Engineer: The target is a LOG family protein from Staphylococcaceae: MELGQACIALPGGPGTLEEITEVISWTGVGKNDSPCIFYNINSYYHPMENMYDDMVKNGFLTITDREKTLFSNSLDSIEEFISNYEKPVVRSYK

The starting nanobody, numbered sequentially along its chain, is: QVQLQESGGGLVQAGGSLRLSCAASGNIELIYSLGWYRQAPGKEREFVAAITRRGYTDYADSVKGRFTISRDNAKNTVYLQMNSLKPEDTAVYYCASVFTGYWGQGTQVTVSS

Co-folded model of the target and the binder:
Amino acid sequence: MELGQACIALPGGPGTLEEITEVISWTGVGKNDSPCIFYNINSYYHPMENMYDDMVKNGFLTITDREKTLFSNSLDSIEEFISNYEKPVVRSYK
Amino acid sequence: QVQLQESGGGLVQAGGSLRLSCAASGNIELIYSLGWYRQAPGKEREFVAAITRRGYTDYADSVKGRFTISRDNAKNTVYLQMNSLKPEDTAVYYCASVFTGYWGQGTQVTVSS
């Protein structure tokens, strides 16, 4: 998978969640290297953010894989996140 | 942009303690976790410890039981308490959010025998 692609979930229903959750899941097995973003307008995705953070707490998601997903309502922050992801990230920790 | 500023490095005798600080500023919503990495002369940079926004921690085996990472969310600052220091802990210590590519300038820790 080429760098520079991004998966962005706009506020939506179960189909939207299925789509982005699948992409995030592929990241965990090394089949997706794209950043994933929940566009968190009006805190719509706050429950999902809590769930993913709880996955890390409980050992179901690594810190490294969690870092590839951003929850933000700021288009500027989203752009910065994607742009930094597109720069060579030369280090893998754990 | 995010800025990371390390402090607290120095010279200490073996068996001593130091506390490193990493202050984060700028667009901190981009930072899910902050970690400490170290690089001794002639060696590759290695992971030391990390802490998440929610306070979940992880440590390299070589420092477990001696180092403690903690976070003050009100100050956007992460601390590394280093106890029982050994000469092999001598390195430049970097604070980083590695996936997003933000690194501090590094702070030198020298442990004399």
């Amino acid at each position: 998978m080429e760098l520079g692609q991004a998966c962005i979930a706009l506020p939506g229903g179960p189909g939207t969640l299925e789509e982005i959750t699948e992409v995030i899941s592929w990241t965990g097995v090394g089949k997706n290297d794209s950043p994933c973003i929940f566009y968190n307008i009006n805190s719509y995705y706050h429950p999902m953010e809590n769930m993913y953070d709880d996955m890390v707490k409980n050992g179901f998601l690594t810190i490294t894989d969690r870092e590839k997903t951003l929850f933000s309502n700021s288009l500027d922050s989203i752009e910065e996140f994607i742009s930094n992801y597109e720069k060579p990230v030369v280090r893998s920790y754990k | 942009q995010v800025q990371l500023q390390e402090s607290g490095g120095g010279l200490v005798q073996a068996g001593g303690s130091l506390r490193l600080s990493c202050a984060a500023s700028g667009n901190i919503e981009l930072i899910y976790s902050l970690g400490w990495y170290r690089q001794a002369p002639g060696k590759e940079r290695e992971f030391v410890a990390a802490i998440t926004r929610r306070g979940y921690t992880d440590y390299a085996d070589s420092v477990k039981g001696r180092f403690t990472i903690s976070r003050d969310n009100a100050k956007n600052t992460v601390y590394l308490q280093m106890n029982s220091l050994k000469p092999e802990d001598t390195a430049v210590y970097y604070c980083a959010s590695v996936f997003t590519g933000y690194w501090g300038q590094g702070t030198q820790v020298t442990v004399s025998s």

Analyst: All structures and binding outcomes here are computed predictions, not measurements.

Engineer: What do the binder substitutions p.Leu30Ile in CDR1, p.Tyr56Asp in CDR2 and p.Thr100Leu in CDR3 do together?

Analyst: The starting nanobody has no reliable placement, so its contacts are unknown. The trio is predicted to stabilize the complex, and this candidate becomes the parent for further substitutions. Ile30 rests against target Leu70, Ser77, Glu80 and Phe81, Leu100 against target Phe81 and Asn84, and Asp56 against target Lys57. Covering an aromatic ring with aliphatic side chains and placing an acid near a lysine could both help, though their effects cannot be separated.

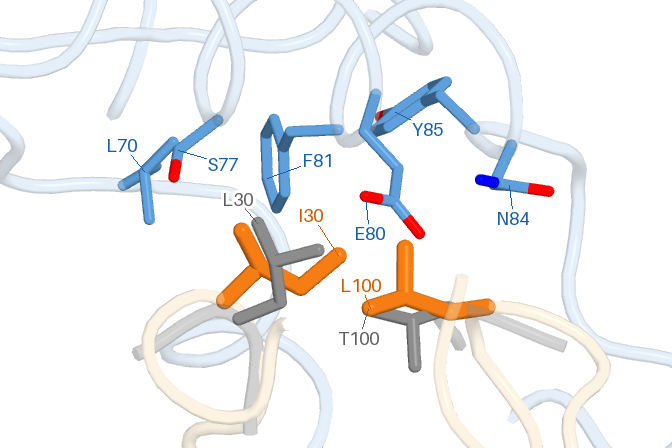
Binder p.Leu30Ile and p.Thr100Leu near target Leu70, Phe81 and Asn84, with old side chains gray, new ones orange and target residues blue. These views use one predicted model apiece and draw its polar contacts as dashes; some don't hold up in repeat predictions, and the text doesn't count them.

Engineer: What about p.Phe99Ile with p.Leu100Gly, both in CDR3?

Analyst: Phe99 touches target Glu67, Lys68, Phe81 and Tyr85, while Leu100 meets Phe81 and Asn84. The pair is predicted to be neutral, so the parent stays. Ile99 gives up target Phe81 but makes backbone hydrogen bonds to Glu67 and Glu86, and Gly100 only grazes target Asn84. The new bonds may offset the lost packing.

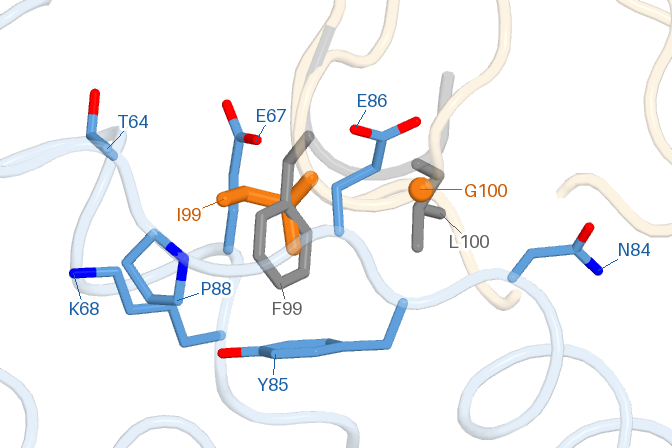
Binder p.Phe99Ile and p.Leu100Gly beside target Glu67, Asn84, Tyr85 and Glu86.

Engineer: And p.Ser33Asp in CDR1 with p.Phe99Leu?

Analyst: Ser33 hydrogen-bonds to target Glu67, which Phe99 also touches. This candidate is predicted to be beneficial, and both substitutions carry forward. Leu99 lies against target Glu67, Lys68, Tyr85 and Glu86, bonding backbone to backbone with the last. Asp33 meets target Ile63 and Glu67, and binder Asp56 picks up target Val56. Since Asp33 brings like charges together, leucine seems the likelier contributor, but neither change is isolated.

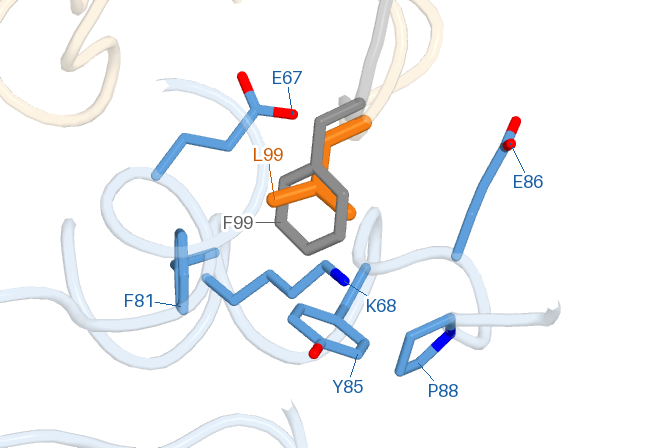
Binder p.Phe99Leu among target Glu67, Lys68, Tyr85 and Glu86.

Engineer: How does the combination of p.Tyr32Ala, p.Val98Ile and p.Leu99Met fare?

Analyst: Tyr32 in CDR1 hydrogen-bonds to target Asp53 and contacts Ile63, Arg66 and Glu67. In CDR3, Val98 has no steady partner, and Leu99 holds the contacts just described. The set is predicted to be strongly deleterious and is dropped. No dependable binding arrangement remains. Removing the aromatic ring is a plausible cause, although the other substitutions may contribute.

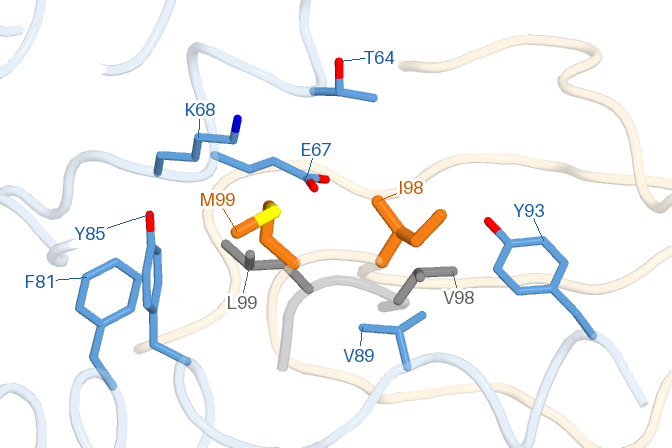
Binder p.Leu99Met and p.Val98Ile with target Glu67, Lys68, Phe81 and Tyr85.

Engineer: What happens with p.Tyr32Trp alone?

Analyst: Tyr32 spans helical target residues from Asp53 across to Glu67. The substitution is predicted to stabilize the complex and joins the parent. Trp32 keeps the hydrogen bond and the earlier contacts, adding packing against target Asp53 and Val56, while binder Leu99 now reaches target Phe81. The larger indole probably fills this patch more fully while still offering a hydrogen-bond donor.

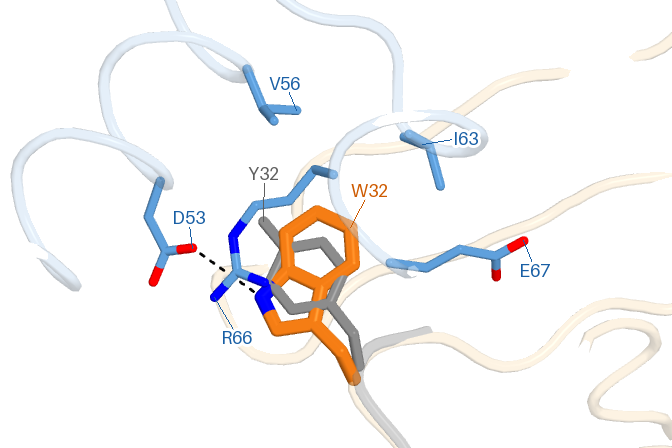
Binder p.Tyr32Trp amid target Asp53, Val56, Ile63, Arg66 and Glu67.

Engineer: What of p.Glu29His, p.Arg54Ala and p.Leu100Lys?

Analyst: Glu29 in CDR1 hydrogen-bonds to target Ser72 and Ser77. Arg54 in CDR2 touches target Asp53 and forms a salt bridge with target Asp54, and Leu100 covers target Phe81 and Asn84. Severe destabilization of the complex is predicted, so the parent stands. The candidate cannot be placed reliably. Lost polar pairings or a charge beside the target's phenylalanine could each be responsible.

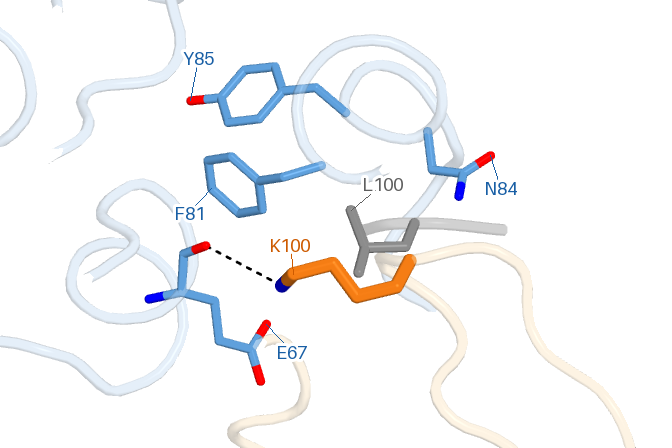
Binder p.Leu100Lys near target Phe81, Asn84 and Tyr85.

Engineer: Suppose CDR3 takes p.Leu99Arg and p.Tyr102Met.

Analyst: Leu99's neighbors include target Phe81 and Tyr85, and Tyr102 hydrogen-bonds to target Glu80 and Asn84. The pair is predicted to be highly deleterious and is discarded. Its contacts are unresolved, but methionine lacks the bonding hydroxyl, and arginine may fit poorly in leucine's space.

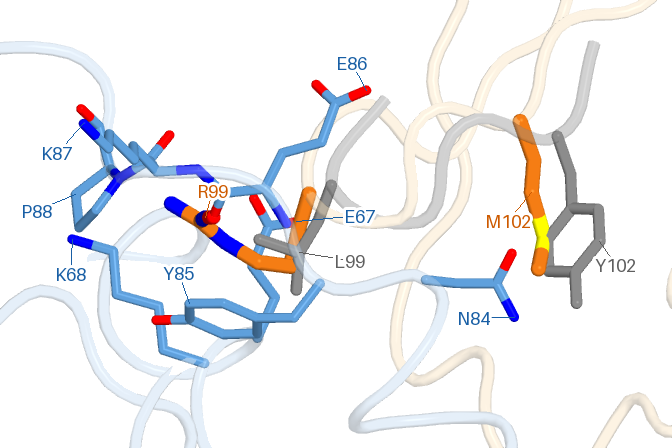
Binder p.Leu99Arg and p.Tyr102Met alongside target Lys68, Asn84 and Tyr85.

Engineer: What does p.Arg54Tyr do by itself?

Analyst: Binder Arg54 sits at the target's acidic pair, Asp53 and Asp54. Replacing it is predicted to destabilize the complex greatly, so arginine stays. Tyr54 touches and hydrogen-bonds to target Asp53, but the salt bridge disappears, as does binder Asp56's contact with target Lys57. A neutral hydrogen bond apparently cannot replace the charge pairing.

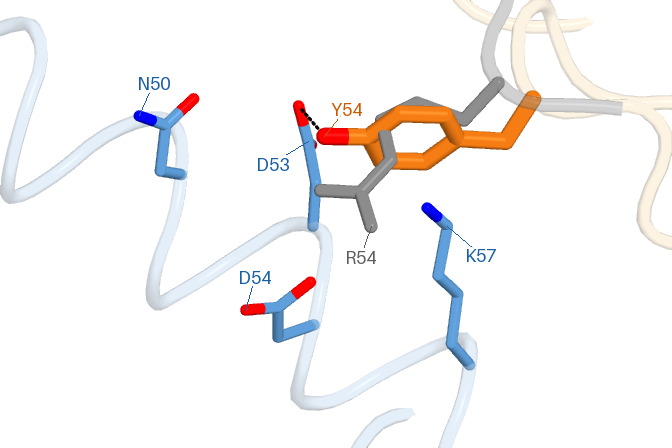
Binder p.Arg54Tyr facing target Asn50, Asp53, Asp54 and Lys57.

Engineer: And p.Arg54Trp with p.Gly101Val?

Analyst: Arg54 supplies that salt bridge, while Gly101 in CDR3 just brushes target Val89. This candidate is predicted to be strongly deleterious and is set aside. It has no trustworthy placement. Losing the positive charge would fit the tyrosine result, though valine might also strain CDR3.

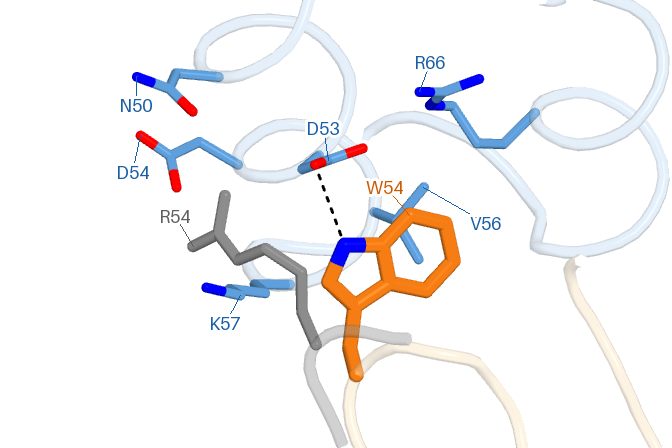
Binder p.Arg54Trp near target Asp53, Asp54 and Lys57.

Engineer: How about the single reversion p.Leu100Thr?

Analyst: Leu100 leans on target Phe81 and Asn84. Reverting it is predicted to destabilize the complex sharply, and leucine is retained. No clear binding arrangement survives. Lost bulk is an incomplete explanation, because glycine is tolerated alongside Ile99 in an earlier candidate. Threonine's polar, beta-branched side chain may be particularly awkward here.

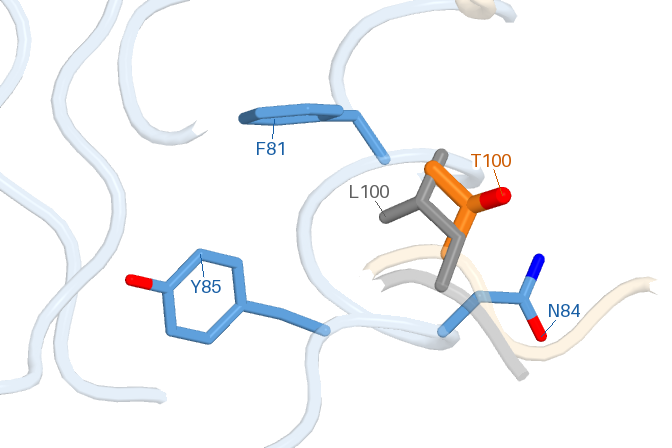
Binder p.Leu100Thr beside target Phe81, Asn84 and Tyr85.

Engineer: What follows from p.Asn27Thr, p.Arg54Lys and p.Asp58Ile?

Analyst: Asn27 in CDR1 hydrogen-bonds to target Ser77 and Glu80, Arg54 pairs with target Asp54, and Asp58 in CDR2 skims target Ile63. The three are predicted to be very deleterious, leaving the parent unchanged. The binder's position becomes uncertain. Keeping a positive charge at its position 54 is not enough in this combination, and any of the substitutions could be at fault.

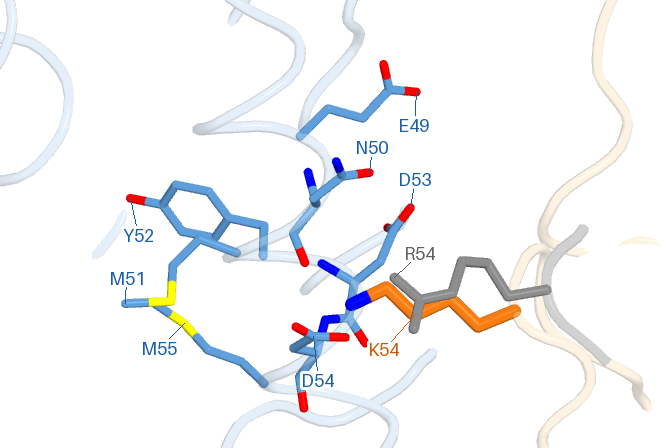
Binder p.Arg54Lys, overlaid on the parent's pose, with target Asn50, Asp53 and Asp54.

Engineer: What if CDR1 carries p.Ile30Arg and p.Trp32Phe?

Analyst: Ile30 occupies the patch around target Leu70 and Phe81, and Trp32 bonds to target Asp53. These changes are predicted to destabilize the complex severely and are not kept. No credible contacts emerge. Arginine would put charge against hydrophobic residues, and phenylalanine lacks the indole's donor, so both are suspects.

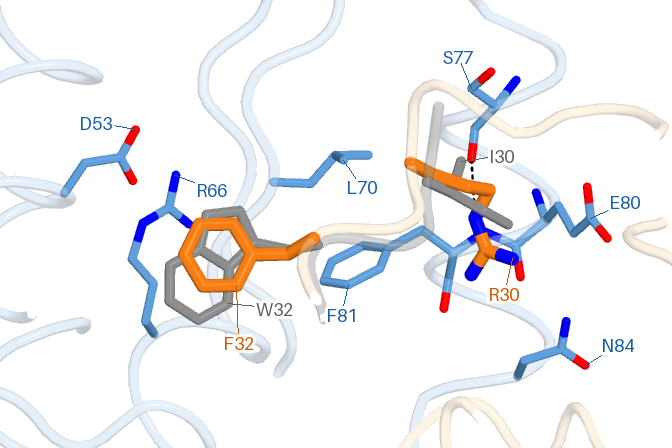
Binder p.Trp32Phe and p.Ile30Arg with target Asp53, Arg66, Leu70 and Phe81.

Engineer: How do p.Glu29Gln and p.Tyr102Ser compare with the parent?

Analyst: Glu29 bonds to target Ser72 and Ser77, and Tyr102 to target Glu80 and Asn84. A large deleterious effect is predicted, so neither is adopted. The candidate finds no settled position. Glutamine may accept the serines' hydrogen bonds less well than a carboxylate, and serine probably lacks tyrosine's reach.

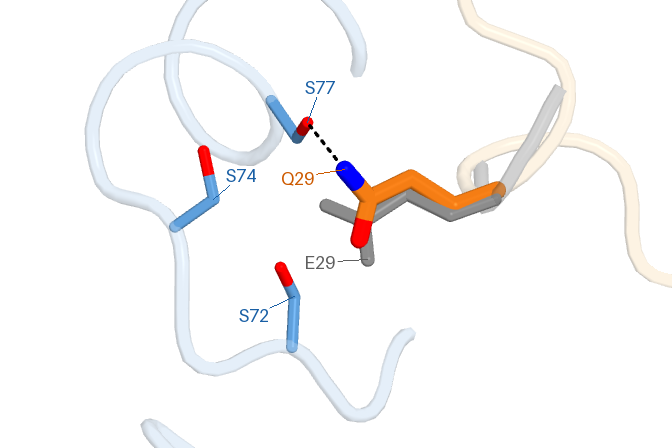
Binder p.Glu29Gln near target Ser72, Ser74 and Ser77.

Engineer: Consider p.Ile30Leu, p.Trp32Tyr and p.Leu99Gln.

Analyst: Ile30 and Leu99 share target Phe81, while Trp32 covers the patch around target Ile63. The combination is predicted to destabilize the complex heavily, and the parent remains. The binder shifts, leaving Leu30 scarcely touching target Ser77. Tyr32 retains only target Asp53 and Arg66. Gln99 bonds to the backbone of target Glu67 and Thr69 and contacts Glu67 and Phe81. Binder Asn27, Asp56 and Leu100 lose their links to target Glu80, Val56 and Asn84, respectively. The new bonds seem insufficient to repay such widespread losses.

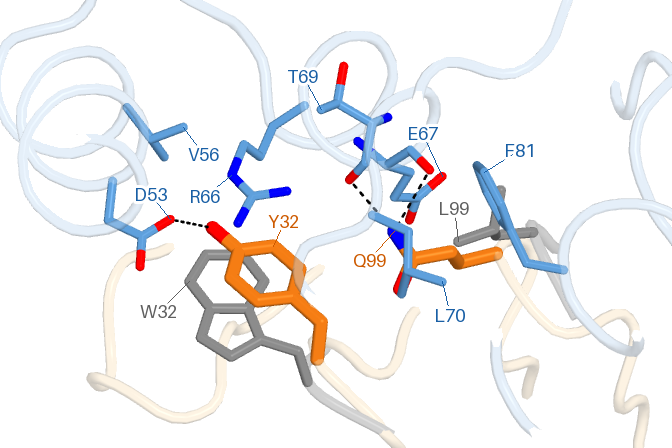
Binder p.Leu99Gln and p.Trp32Tyr, with the parent overlaid on the new pose, near target Asp53, Glu67, Thr69 and Phe81.

Engineer: What about p.Arg53Lys in CDR2 with p.Leu99Val?

Analyst: Arg53 makes only glancing contact with target Glu49, whereas Leu99 meets target Glu67, Lys68, Phe81 and Tyr85. The pair is predicted to be markedly deleterious and goes no further. No reliable interface is modelled. Valine may be too short to span those partners, though an effect of the lysine cannot be excluded.

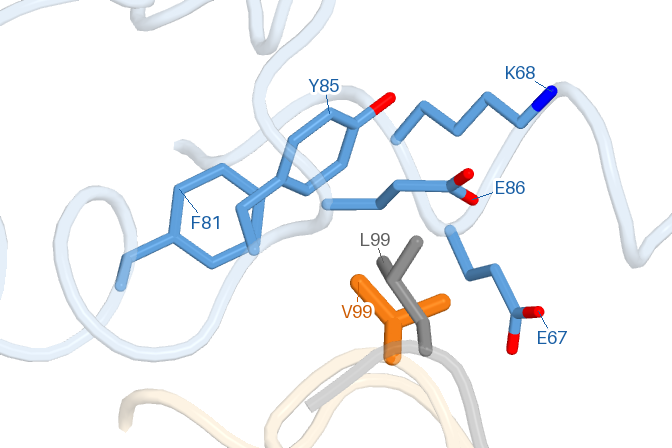
Binder p.Leu99Val among target Glu67, Lys68, Phe81 and Tyr85.

Engineer: And p.Asp58Val on its own?

Analyst: Asp58 hardly reaches target Ile63. The substitution is predicted to destabilize the complex greatly, so aspartate stays. The binder loses its defined placement, which that faint contact does not explain.

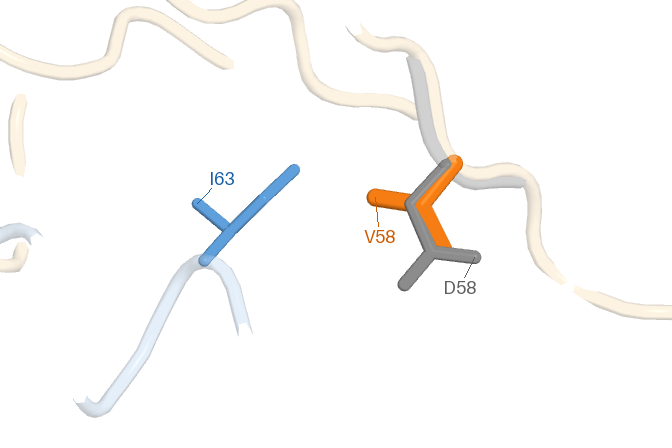
Binder p.Asp58Val, overlaid on the parent's pose, beside target Ile63.

Engineer: What comes of p.Asp33Ala with p.Gly55Ser?

Analyst: Asp33 lies against target Ile63 and the like-charged Glu67, and Gly55 in CDR2 has no consistent partner. The pair is predicted to be beneficial, and both are kept. Ala33 only lightly touches those two target residues, and Ser55 makes no steady contact. Relief of charge repulsion is the likely reason, although serine could influence the loop's shape.

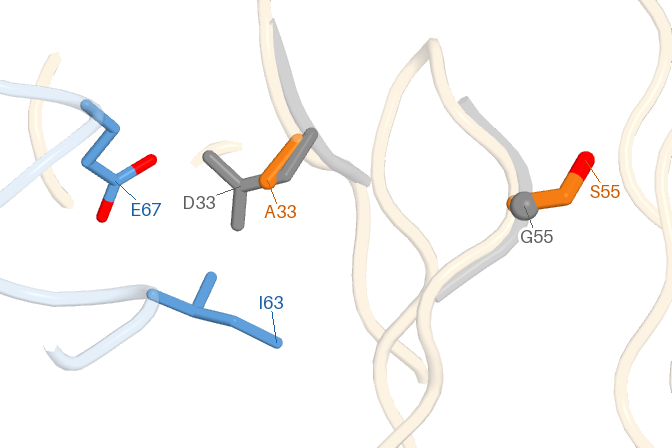
Binder p.Asp33Ala and p.Gly55Ser with target Ile63 and Glu67.

Engineer: Which design is best overall?

Analyst: That last candidate, which is predicted to bind far better than the start, with moderate confidence in its interface. It carries p.Leu30Ile, p.Tyr32Trp, p.Ser33Ala, p.Gly55Ser, p.Tyr56Asp, p.Phe99Leu and p.Thr100Leu.

Its sequence is: QVQLQESGGGLVQAGGSLRLSCAASGNIEIIWALGWYRQAPGKEREFVAAITRRSDTDYADSVKGRFTISRDNAKNTVYLQMNSLKPEDTAVYYCASVLLGYWGQGTQVTVSS

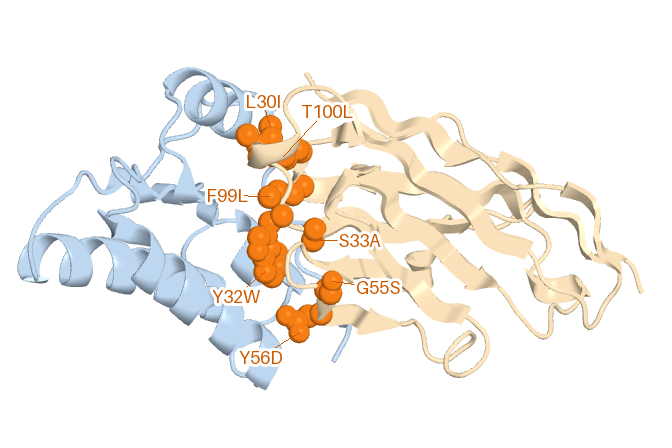
The final complex, with the target pale blue, the binder pale orange and side chains that differ from the start as orange spheres.

Engineer: So what does this target want from a binder?

Analyst: The predictions favor aliphatic side chains around target Phe81, supplied by binder Ile30, Leu99 and Leu100. At binder position 32 they favor tryptophan, which packs broadly while hydrogen-bonding to target Asp53. At binder position 54 they favor arginine, whose salt bridge is with target Asp54 in earlier parents and Asp53 in the final design. Single substitutions support Trp32, Arg54 and Leu100, and also Asp58 despite its slight contact.

Less directly, they favor keeping binder Asn27, Glu29 and Tyr102 for hydrogen bonds across target Ser72, Ser77, Glu80 and Asn84, Asp56 beside target Lys57, and a small, uncharged residue at binder position 33. They argue against an aromatic at binder position 54, threonine at 100 and valine at 58. The combined substitutions also suggest avoiding an acid next to target Glu67, a smaller side chain at binder position 32, and charged replacements for the aliphatic residues around target Phe81.